# Substitutions in a minibinder against a DUF3846 domain-containing protein

The starting design was a helical minibinder of 66 residues that could not be placed reliably on its target, a DUF3846 domain-containing protein from Planktothrix sp. Effects on binding were assessed in silico, so all structures and outcomes here were computed rather than measured.

Target sequence, possibly a single domain of the protein: MFLIINSEGMKTQESIPDLQEMKRLVGVENESAYIEFVFRQFSDLSIALVCDDEFVLKNLSPTCRTKQHILCGQVLVVALRNDGEIQSLTAQQIEQVKQELQLLATA

Starting design: MHFSSFSFLNMMEFKELLPKVKNPELYKRAQEVLKKYMKVREAGGLDILIERKFYDALEELRKEVQ

Structure prediction before any mutation:
């Protein structure tokens, strides 16, 4: 289970993405995105955001905000194990993301 | 060399803070983390564990130097 954030809002996916799927999902608008993991944005430090690492250069639209950053384009939210493997977000982690992440959907 | 919008700013901050650290153990550990981080980034790669360690070390530097 992971989250997809875009201009339409937040969507839950029942799968666990691999690296190639994350690149595809983040790069929907440009098809060849490099990805970046953004850590330490949530109270649960196992939760990370995944975004296009060139979104400023590409002038992608803002889609969400954390306490430290504005992120643009399609953004993913994933849970990570201590060994760096992606695991399913728990219901508690999803609730924390909903409480702590500000969606910047178009008005 | 490819740097993302966040990695570029974070690396500049890391390099600015590191020489201000007075704790020798933190200095040595943060220096090794930065070295590994730059090596992966210079190769155009992504290593999730090294990225996490970089963020953690940056937070430690921020707290030490304030």
């Amino acid at each position: 289970m992971f989250l997809i954030i875009n201009s339409e809002g937040m969507k839950t996916q029942e799968s666990i993405p691999d690296l190639q799927e994350m690149k595809r999902l983040v790069g929907v608008e440009n098809e060849s995105a490099y990805i970046e993991f953004v850590f330490r944005q949530f109270s649960d430090l196992s939760i990370a955001l995944v975004c296009d690492d060139e979104f400023v250069l590409k002038n992608l639209s803002p889609t969400c905000r954390t306490k430290q950053h504005i992120l643009c384009g399609q953004v993913l939210v994933v849970a990570l194990r201590n060994d760096g493997e992606i695991q399913s977000l728990t219901a508690q982690q999803i609730e924390q993301v909903k409480q702590e992440l500000q969606l910047l959907a178009t008005a | 060399m490819h740097f993302s919008s966040f990695s570029f700013l974070n690396m500049m901050e890391f390099k600015e803070l590191l020489p201000k650290v007075k704790n020798p153990e933190l200095y040595k550990r943060a220096q090794e983390v930065l070295k590994k981080y730059m090596k992966v980034r210079e190769a155009g790669g992504l290593d999730i564990l090294i990225e996490r360690k970089f963020y953690d070390a940056l937070e430690e530097l921020r707290k030490e130097v304030q």

All substitutions were made in the binder. Each mutant was built from and compared with the current lead, the best design up to that point.

## Mutant 1: Met12 to Lys, Tyr27 to Phe, Glu51 to Thr

In the mutant carrying Met12 to Lys, Tyr27 to Phe and Glu51 to Thr, predicted recognition of the target was far better. The binder now took up a defined position, with Thr51 in helix 3 resting against target Phe37 and Phe39. Lys12 in helix 1 and Phe27 in helix 2 made no consistent contact. A small neutral side chain plausibly suited this aromatic patch better than a carboxylate, which is costly to bury, although its effect was not isolated. All three substitutions were carried forward.

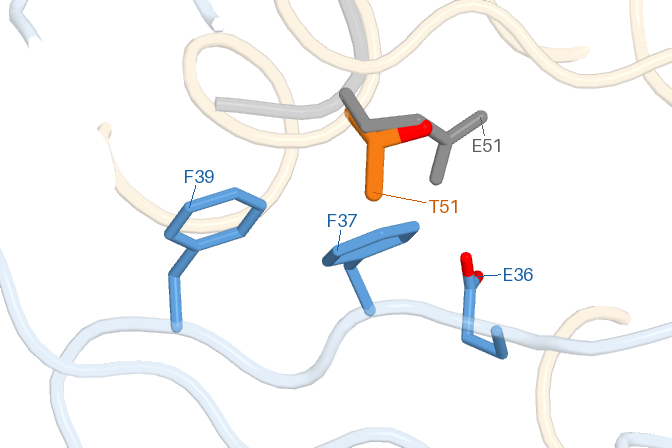
Binder Glu51 to Thr beside target Glu36, Phe37 and Phe39, with the old side chain gray, the new one orange and target residues blue. In every panel, a dashed line is a polar contact in that particular model; the discussion ignores those that don't recur across predictions.

## Mutant 2: Phe6 to Ile, Ser7 to Arg, Thr51 to Ile

With Phe6 to Ile, Ser7 to Arg and Thr51 to Ile, modelled binding was severely impaired. In helix 1, Phe6 had nestled among target Val38, Phe55, His69 and Leu71, also touching target Glu36 and sharing a backbone hydrogen bond with target Asp53. Ile6 kept the pocket but lost both acidic neighbours. Arg7 traded serine's hydrogen bonds to target Asp53 for a salt bridge, while Ile51 met the same rings as threonine. The altered anchoring around target Asp53 may have been the cost.

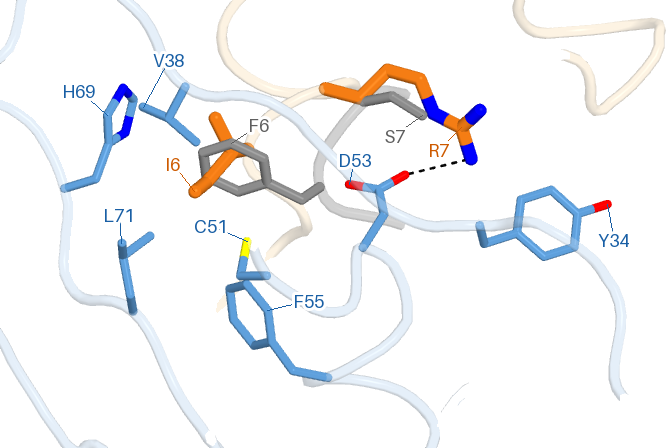
Binder Phe6 to Ile and Ser7 to Arg near target Tyr34, Val38, Asp53 and Phe55.

## Mutant 3: His2 to Val, Phe6 to His, Tyr55 to Asp

When the binder carried His2 to Val, Phe6 to His and Tyr55 to Asp, its predicted affinity fell sharply. No reliable binding mode remained. In the current lead, His2 lay against target Leu57, and Tyr55 covered target Val38 and Phe39. A more polar ring in the pocket and a charge facing nonpolar surface were both plausible liabilities.

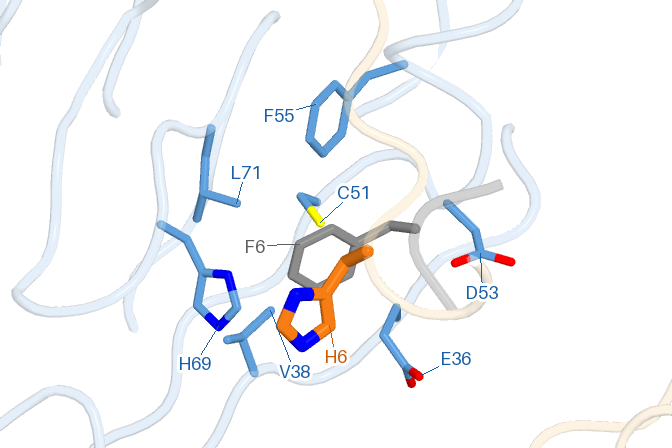
Binder Phe6 to His, overlaid on the earlier design's pose, among target Val38, Phe55, His69 and Leu71.

## Mutant 4: Phe6 to His, Asn10 to Tyr, Leu46 to Val

This mutant combined Phe6 to His, Asn10 to Tyr and Leu46 to Val; computed affinity decreased greatly relative to the current lead. His6 kept the backbone bond to target Asp53 but no longer reached target Glu36 or Leu71. Tyr10 hydrogen-bonded to target Gln68 and His69, while binder Glu59 and Arg62 lost their bonds to that glutamine. Loop residue Val46 exchanged target Ile35 for Leu19. The new hydrogen bonds apparently did not repay the losses.

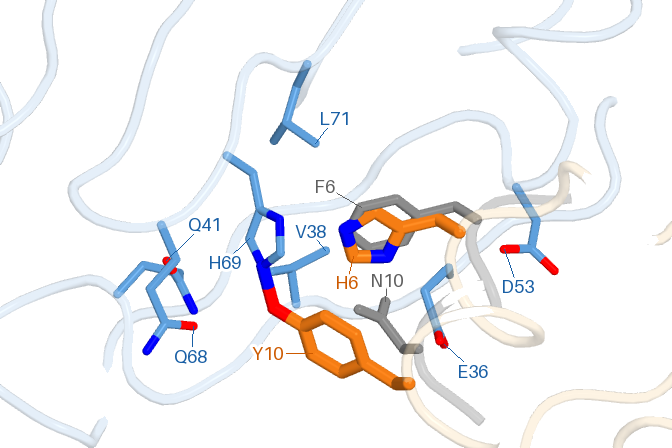
Binder Phe6 to His and Asn10 to Tyr with target Asp53, Gln68, His69 and Leu71.

## Mutant 5: Ile50 to Leu, Glu64 to Asp

Ile50 to Leu and Glu64 to Asp were introduced, and the predicted outcome was a steep decline in binding. Neither helix 3 position had consistently touched the target, yet the binder's placement became uncertain. The contacts did not explain this result.

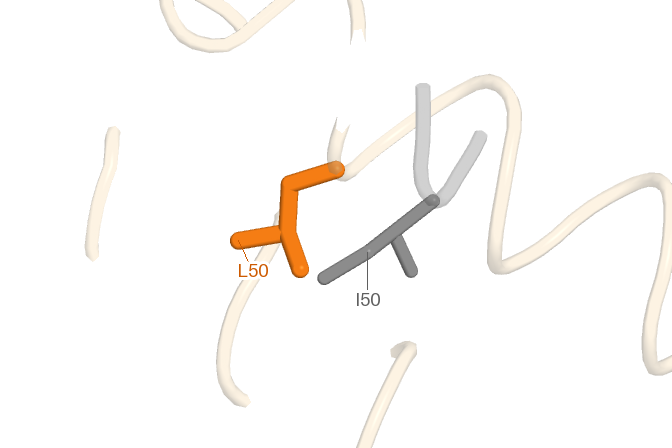
Binder Ile50 to Leu, with no target residue near enough to draw.

## Mutant 6: Arg41 to Gly, Leu46 to Met

Predicted binding by the Arg41 to Gly, Leu46 to Met mutant trailed far behind that of the current lead. Arg41 in helix 2 had formed salt bridges with target Glu36 and Asp53 and a hydrogen bond to the backbone of target Ile35. Leu46 had leaned on target Ile35 and Phe37. Glycine offers no charge and tends to loosen helices, which may be why no clear complex emerged, though methionine could have contributed.

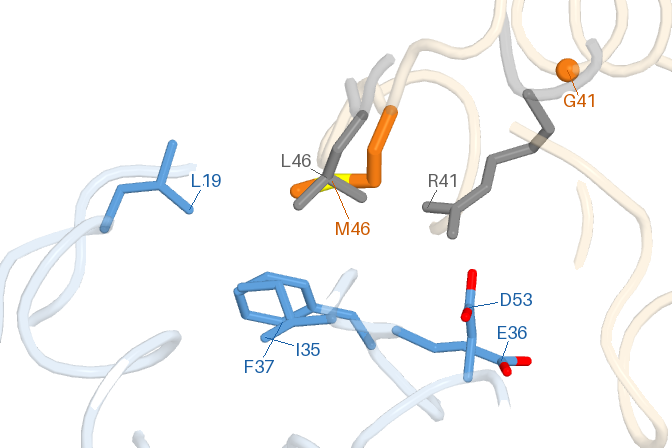
Binder Leu46 to Met and Arg41 to Gly near target Leu19, Ile35, Glu36, Phe37 and Asp53.

## Mutant 7: Arg41 to Gln, Leu49 to Phe

In the Arg41 to Gln, Leu49 to Phe mutant, modelled recognition of the target was much poorer. Gln41 only grazed target Glu36 and Asp53, suggesting that this acidic patch needed a long, positive partner. Phe49 kept leucine's contact with target Asp83 but not Gly84, and binder Arg52 lost its bond to the backbone of target Asn82, so either substitution could have mattered.

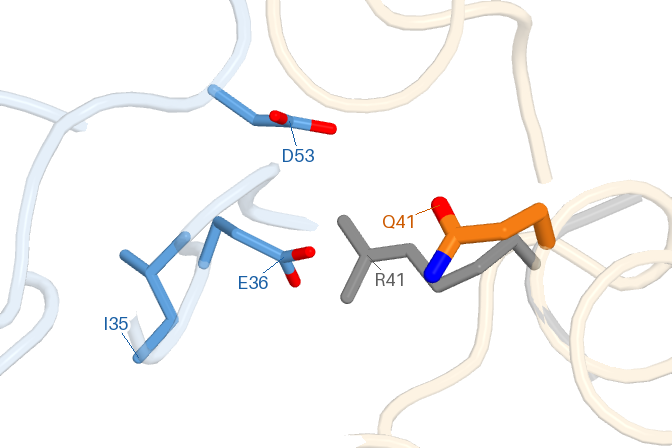
Binder Arg41 to Gln beside target Ile35, Glu36 and Asp53.

## Mutant 8: Phe6 to Tyr, Ser7 to Met, Tyr55 to Phe

Under Phe6 to Tyr, Ser7 to Met and Tyr55 to Phe, computed binding was badly impaired. Tyr6 occupied the pocket without the backbone bond to target Asp53, and Met7 lost serine's hydrogen bonds to the same residue. Binder His2 and Ser5 also lost their contacts, whereas Phe55 kept tyrosine's and added target Arg40. This pointed to a weakened hold at the start of helix 1.

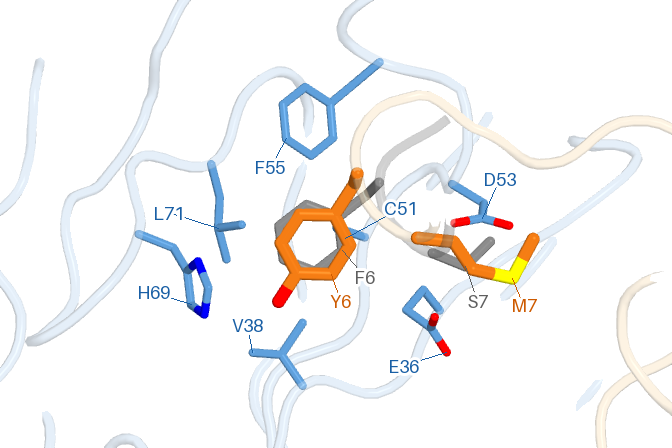
Binder Phe6 to Tyr and Ser7 to Met among target Glu36, Asp53, Phe55 and His69.

## Mutant 9: Phe6 to Met, Leu46 to Val

When the binder carried Phe6 to Met and Leu46 to Val, its expected affinity held roughly steady, and the current lead was kept. Flexible, nonpolar Met6 reached target Val38, Phe55, His69 and Leu71 and preserved the backbone bond to target Asp53. Val46 touched target Leu19 and Phe37 as in mutant 4, suggesting that the earlier drop owed more to His6 or Tyr10. The bond from binder Glu59 to target Gln68 disappeared at no evident cost.

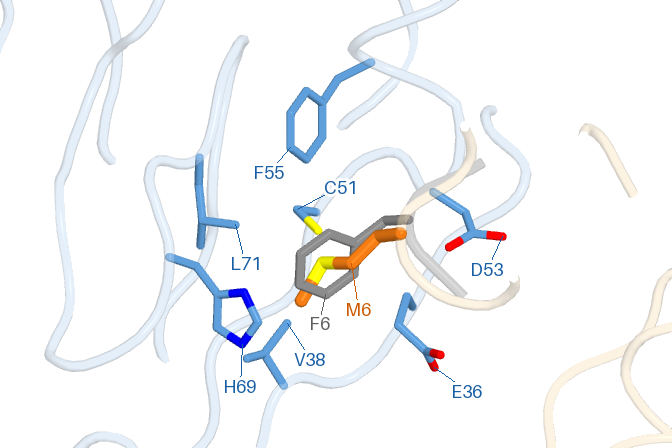
Binder Phe6 to Met with target Val38, Asp53, Phe55, His69 and Leu71.

## Mutant 10: Phe6 to Trp, Arg52 to Gln, Tyr55 to Arg

This mutant carried Phe6 to Trp, Arg52 to Gln and Tyr55 to Arg; predicted affinity dropped far below that of the current lead. The binder had no dependable position. Arg52 had lain along target Phe39 and hydrogen-bonded to the backbone of target Arg81 and Asn82. Glutamine may have been too short for that, tryptophan too bulky for the pocket, or Arg55 too polar for target Val38 and Phe39.

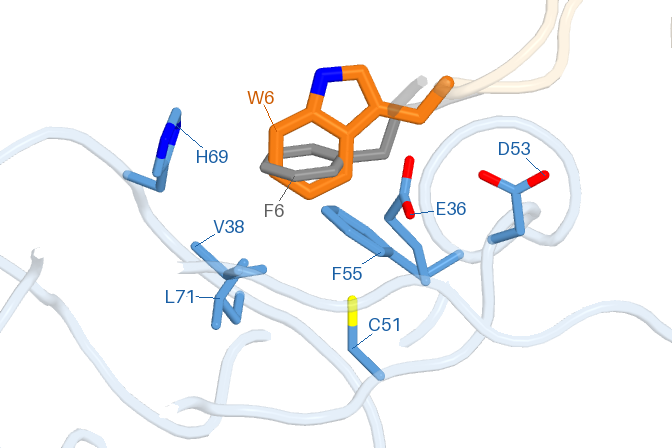
Binder Phe6 to Trp among target Val38, Cys51, Phe55, His69 and Leu71.

## Mutant 11: Gln31 to Lys, Glu42 to Met, Thr51 to Asp

The substitutions were Gln31 to Lys, Glu42 to Met and Thr51 to Asp, and the modelled outcome was a large decline. Of the original residues, only Thr51 had steadily engaged the target. As in the starting design, an acid at this position coincided with an undefined complex, supporting the inference that target Phe37 and Phe39 disfavored a nearby carboxylate.

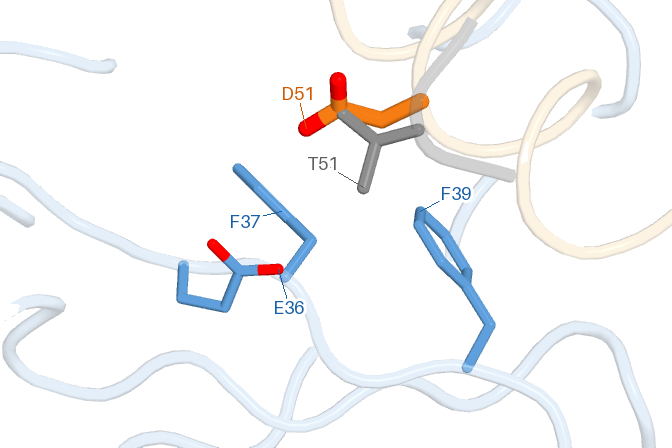
Binder Thr51 to Asp beside target Glu36, Phe37 and Phe39.

## Mutant 12: Phe6 to Glu, Ser7 to Ala, Leu17 to Ile

Computed binding with Phe6 to Glu, Ser7 to Ala and Leu17 to Ile fell far short of the current lead's. No convincing docked arrangement was found. Glu6 would have put a negative charge into a largely nonpolar pocket bordered by acids, and Ala7 lacked a hydroxyl to offer target Asp53. Either seemed a likelier cause than replacing Leu17, which had no regular target contact.

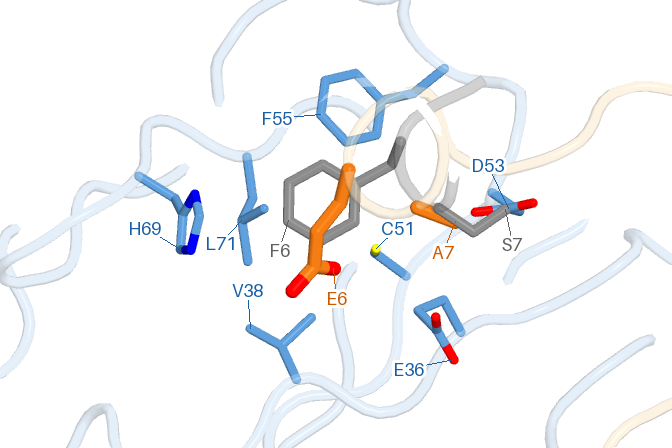
Binder Phe6 to Glu and Ser7 to Ala, overlaid on the earlier design's pose, near target Glu36, Val38, Asp53 and Phe55.

## Mutant 13: Ser7 to Ala, Arg52 to Ser, Glu59 to Ala

In the mutant with Ser7 to Ala, Arg52 to Ser and Glu59 to Ala, predicted recognition was far poorer. The binding mode became unclear. Ser7 had hydrogen-bonded to target Asp53, Arg52 to target Arg81 and Asn82, and Glu59 to target Gln68. Since that last bond had seemed dispensable in mutant 9, the others were stronger suspects, though Glu59 had also rested against target Arg40.

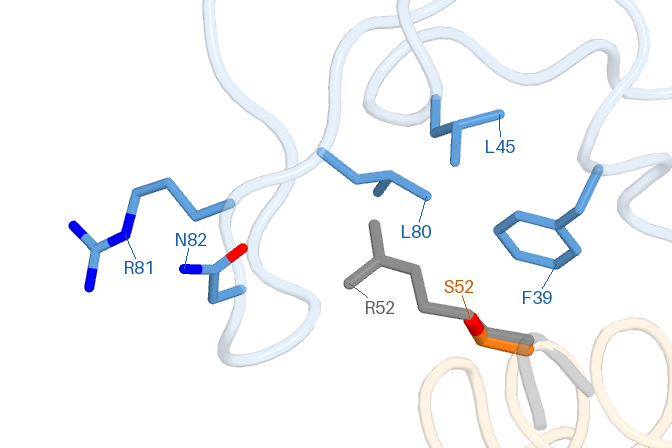
Binder Arg52 to Ser near target Phe39, Leu80, Arg81 and Asn82.

## Mutant 14: Leu46 to Phe, Glu59 to Tyr

With Leu46 to Phe and Glu59 to Tyr, modelled binding was impaired. Phe46 kept target Phe37 but lost Ile35, and Tyr59 stayed against target Arg40 without bonding to Gln68. Binder Arg41 also lost its salt bridge to target Asp53, and binder Arg52 its bond to target Asn82. The bulky rings may have shifted how the binder sat.

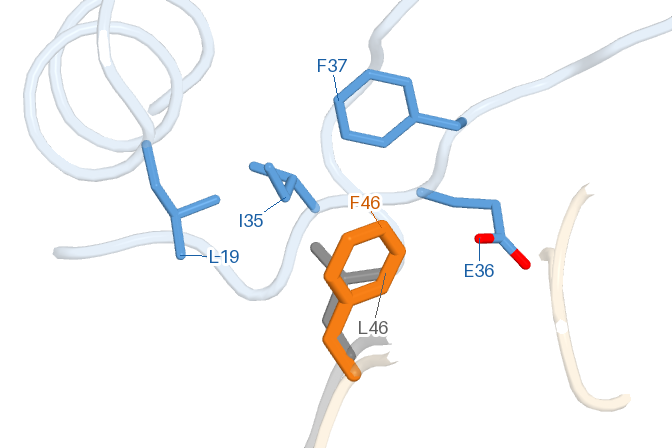
Binder Leu46 to Phe beside target Leu19, Ile35, Glu36 and Phe37.

## Mutant 15: Arg41 to Glu, Ile48 to Leu

When the binder carried Arg41 to Glu and Ile48 to Leu, its computed affinity fell steeply. It could no longer be positioned with confidence. Glu41 would have faced target Glu36 and Asp53, probably turning attraction into repulsion, in line with the other losses of this arginine. Ile48 had contacted target Phe37, so the change in branching could also have hurt.

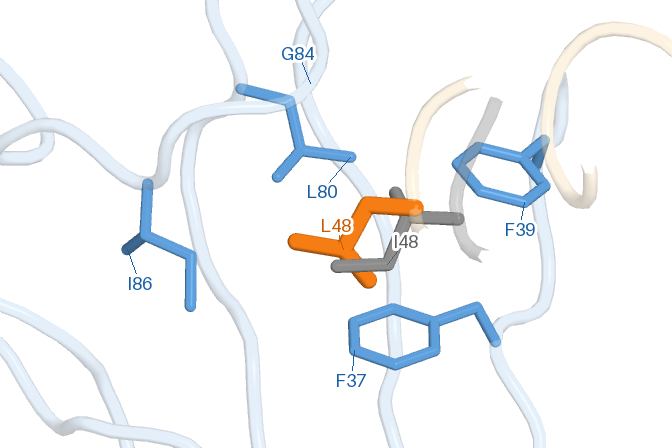
Binder Ile48 to Leu near target Phe37, Phe39, Leu80, Gly84 and Ile86.

## Mutant 16: Gln31 to Glu, Val40 to Ile, Glu64 to Asp

This mutant combined Gln31 to Glu, Val40 to Ile and Glu64 to Asp; predicted affinity increased relative to the current lead, and all three were carried forward. None of these positions in helices 2 and 3 held a lasting target contact before or after, leaving the gain unexplained. Asp64 had also appeared in mutant 5, which made Leu50 the likelier cause of that decline.

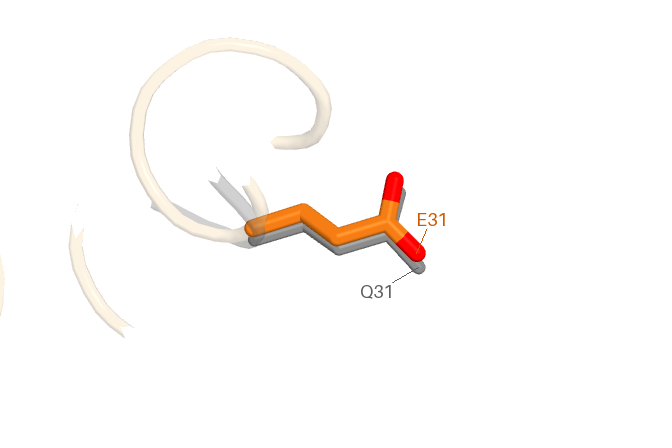
Binder Gln31 to Glu, with no target residue within drawing range.

## Mutant 17: Ser5 to Asn, Leu61 to Ile

Ser5 to Asn and Leu61 to Ile were introduced, and the predicted outcome was an improvement, making this mutant the current lead. Loop residue Ser5 had sat against target Asp53, whereas Asn5 only brushed target Asp53 and Glu54. Position 61 in helix 3 stayed out of steady contact. Binder Arg41 gained close contact with target Glu36, so a subtle repositioning may have helped, but neither substitution could be credited alone.

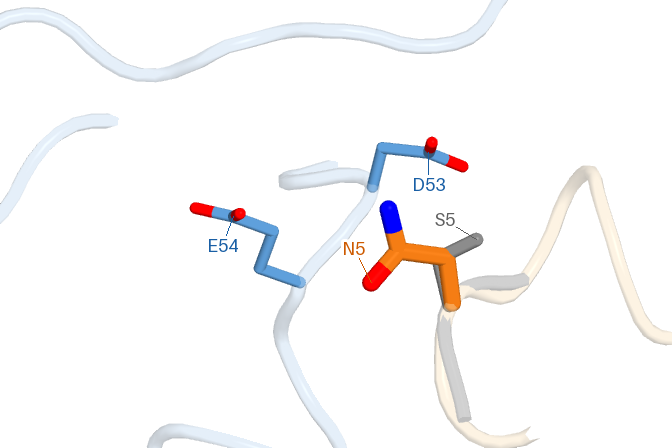
Binder Ser5 to Asn beside target Asp53 and Glu54.

## Mutant 18: Thr51 to Arg, Asp56 to Glu

Modelled binding by the Thr51 to Arg, Asp56 to Glu mutant lagged far behind that of the current lead. Arg51 kept target Phe37 and Phe39 and added a salt bridge to target Glu36, but Glu56 lost aspartate's salt bridge with target Arg40. Binder Arg41 lost its bond to target Ile35 and its close fit with target Glu36, and binder Phe6 parted from target Leu71. The two binder arginines may have competed for the same acidic site.

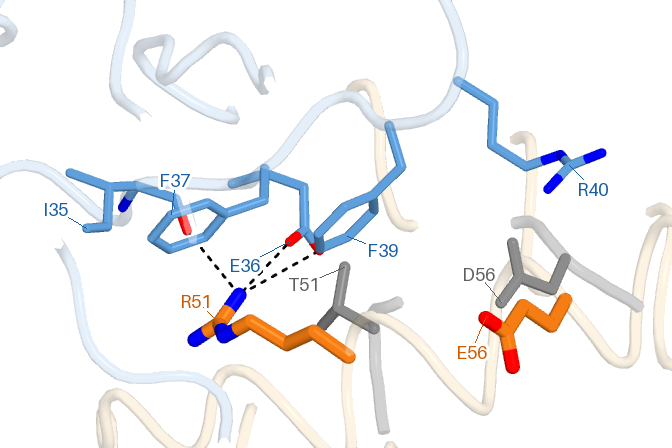
Binder Thr51 to Arg and Asp56 to Glu near target Glu36, Phe37, Phe39 and Arg40.

## The final design

The best design overall was mutant 17, predicted to bind far better than the start through a confidently modelled interface. It carried Ser5 to Asn, Met12 to Lys, Tyr27 to Phe, Gln31 to Glu, Val40 to Ile, Glu51 to Thr, Leu61 to Ile and Glu64 to Asp.

Final sequence: MHFSNFSFLNMKEFKELLPKVKNPELFKRAEEVLKKYMKIREAGGLDILITRKFYDALEEIRKDVQ

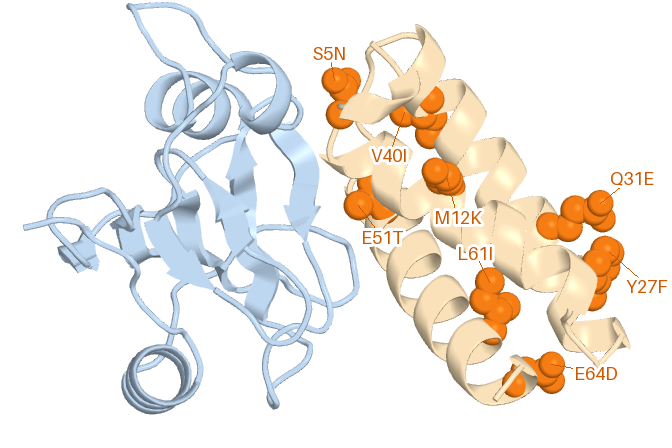
The whole final complex, with the target pale blue, the binder pale orange and side chains that differ from the start as orange spheres.

## What this target wants from a binder

Because substitutions always came in groups, the preferences at single positions are inferences. In helix 1, the predictions favor Phe, or possibly Met, at position 6 to fill the pocket of target Val38, Phe55, His69 and Leu71. That residue's backbone and binder Ser7 both hydrogen-bond to target Asp53. In helix 2, they favor a long, positive Arg41, which joins binder Tyr37 in engaging target Glu36.

Along the target's nonpolar surface at Ile35, Phe37, Val38 and Phe39, they favor aliphatic binder residues at 46 and 48, a small neutral Thr51 and an aromatic Tyr55. Around this patch, binder Leu49 meets target Asp83 and Gly84, Arg52 reaches the backbone of target Arg81, Asp56 pairs with target Arg40, and Arg62 bonds to target Gln68.

The predictions disfavor designs with a charge at binder positions 6, 51 or 55, a more polar or larger ring at 6, or a replacement for Ser7, Arg41 or Arg52. They also give little reason to add salt bridges or hydrogen bonds that come at the expense of these anchors.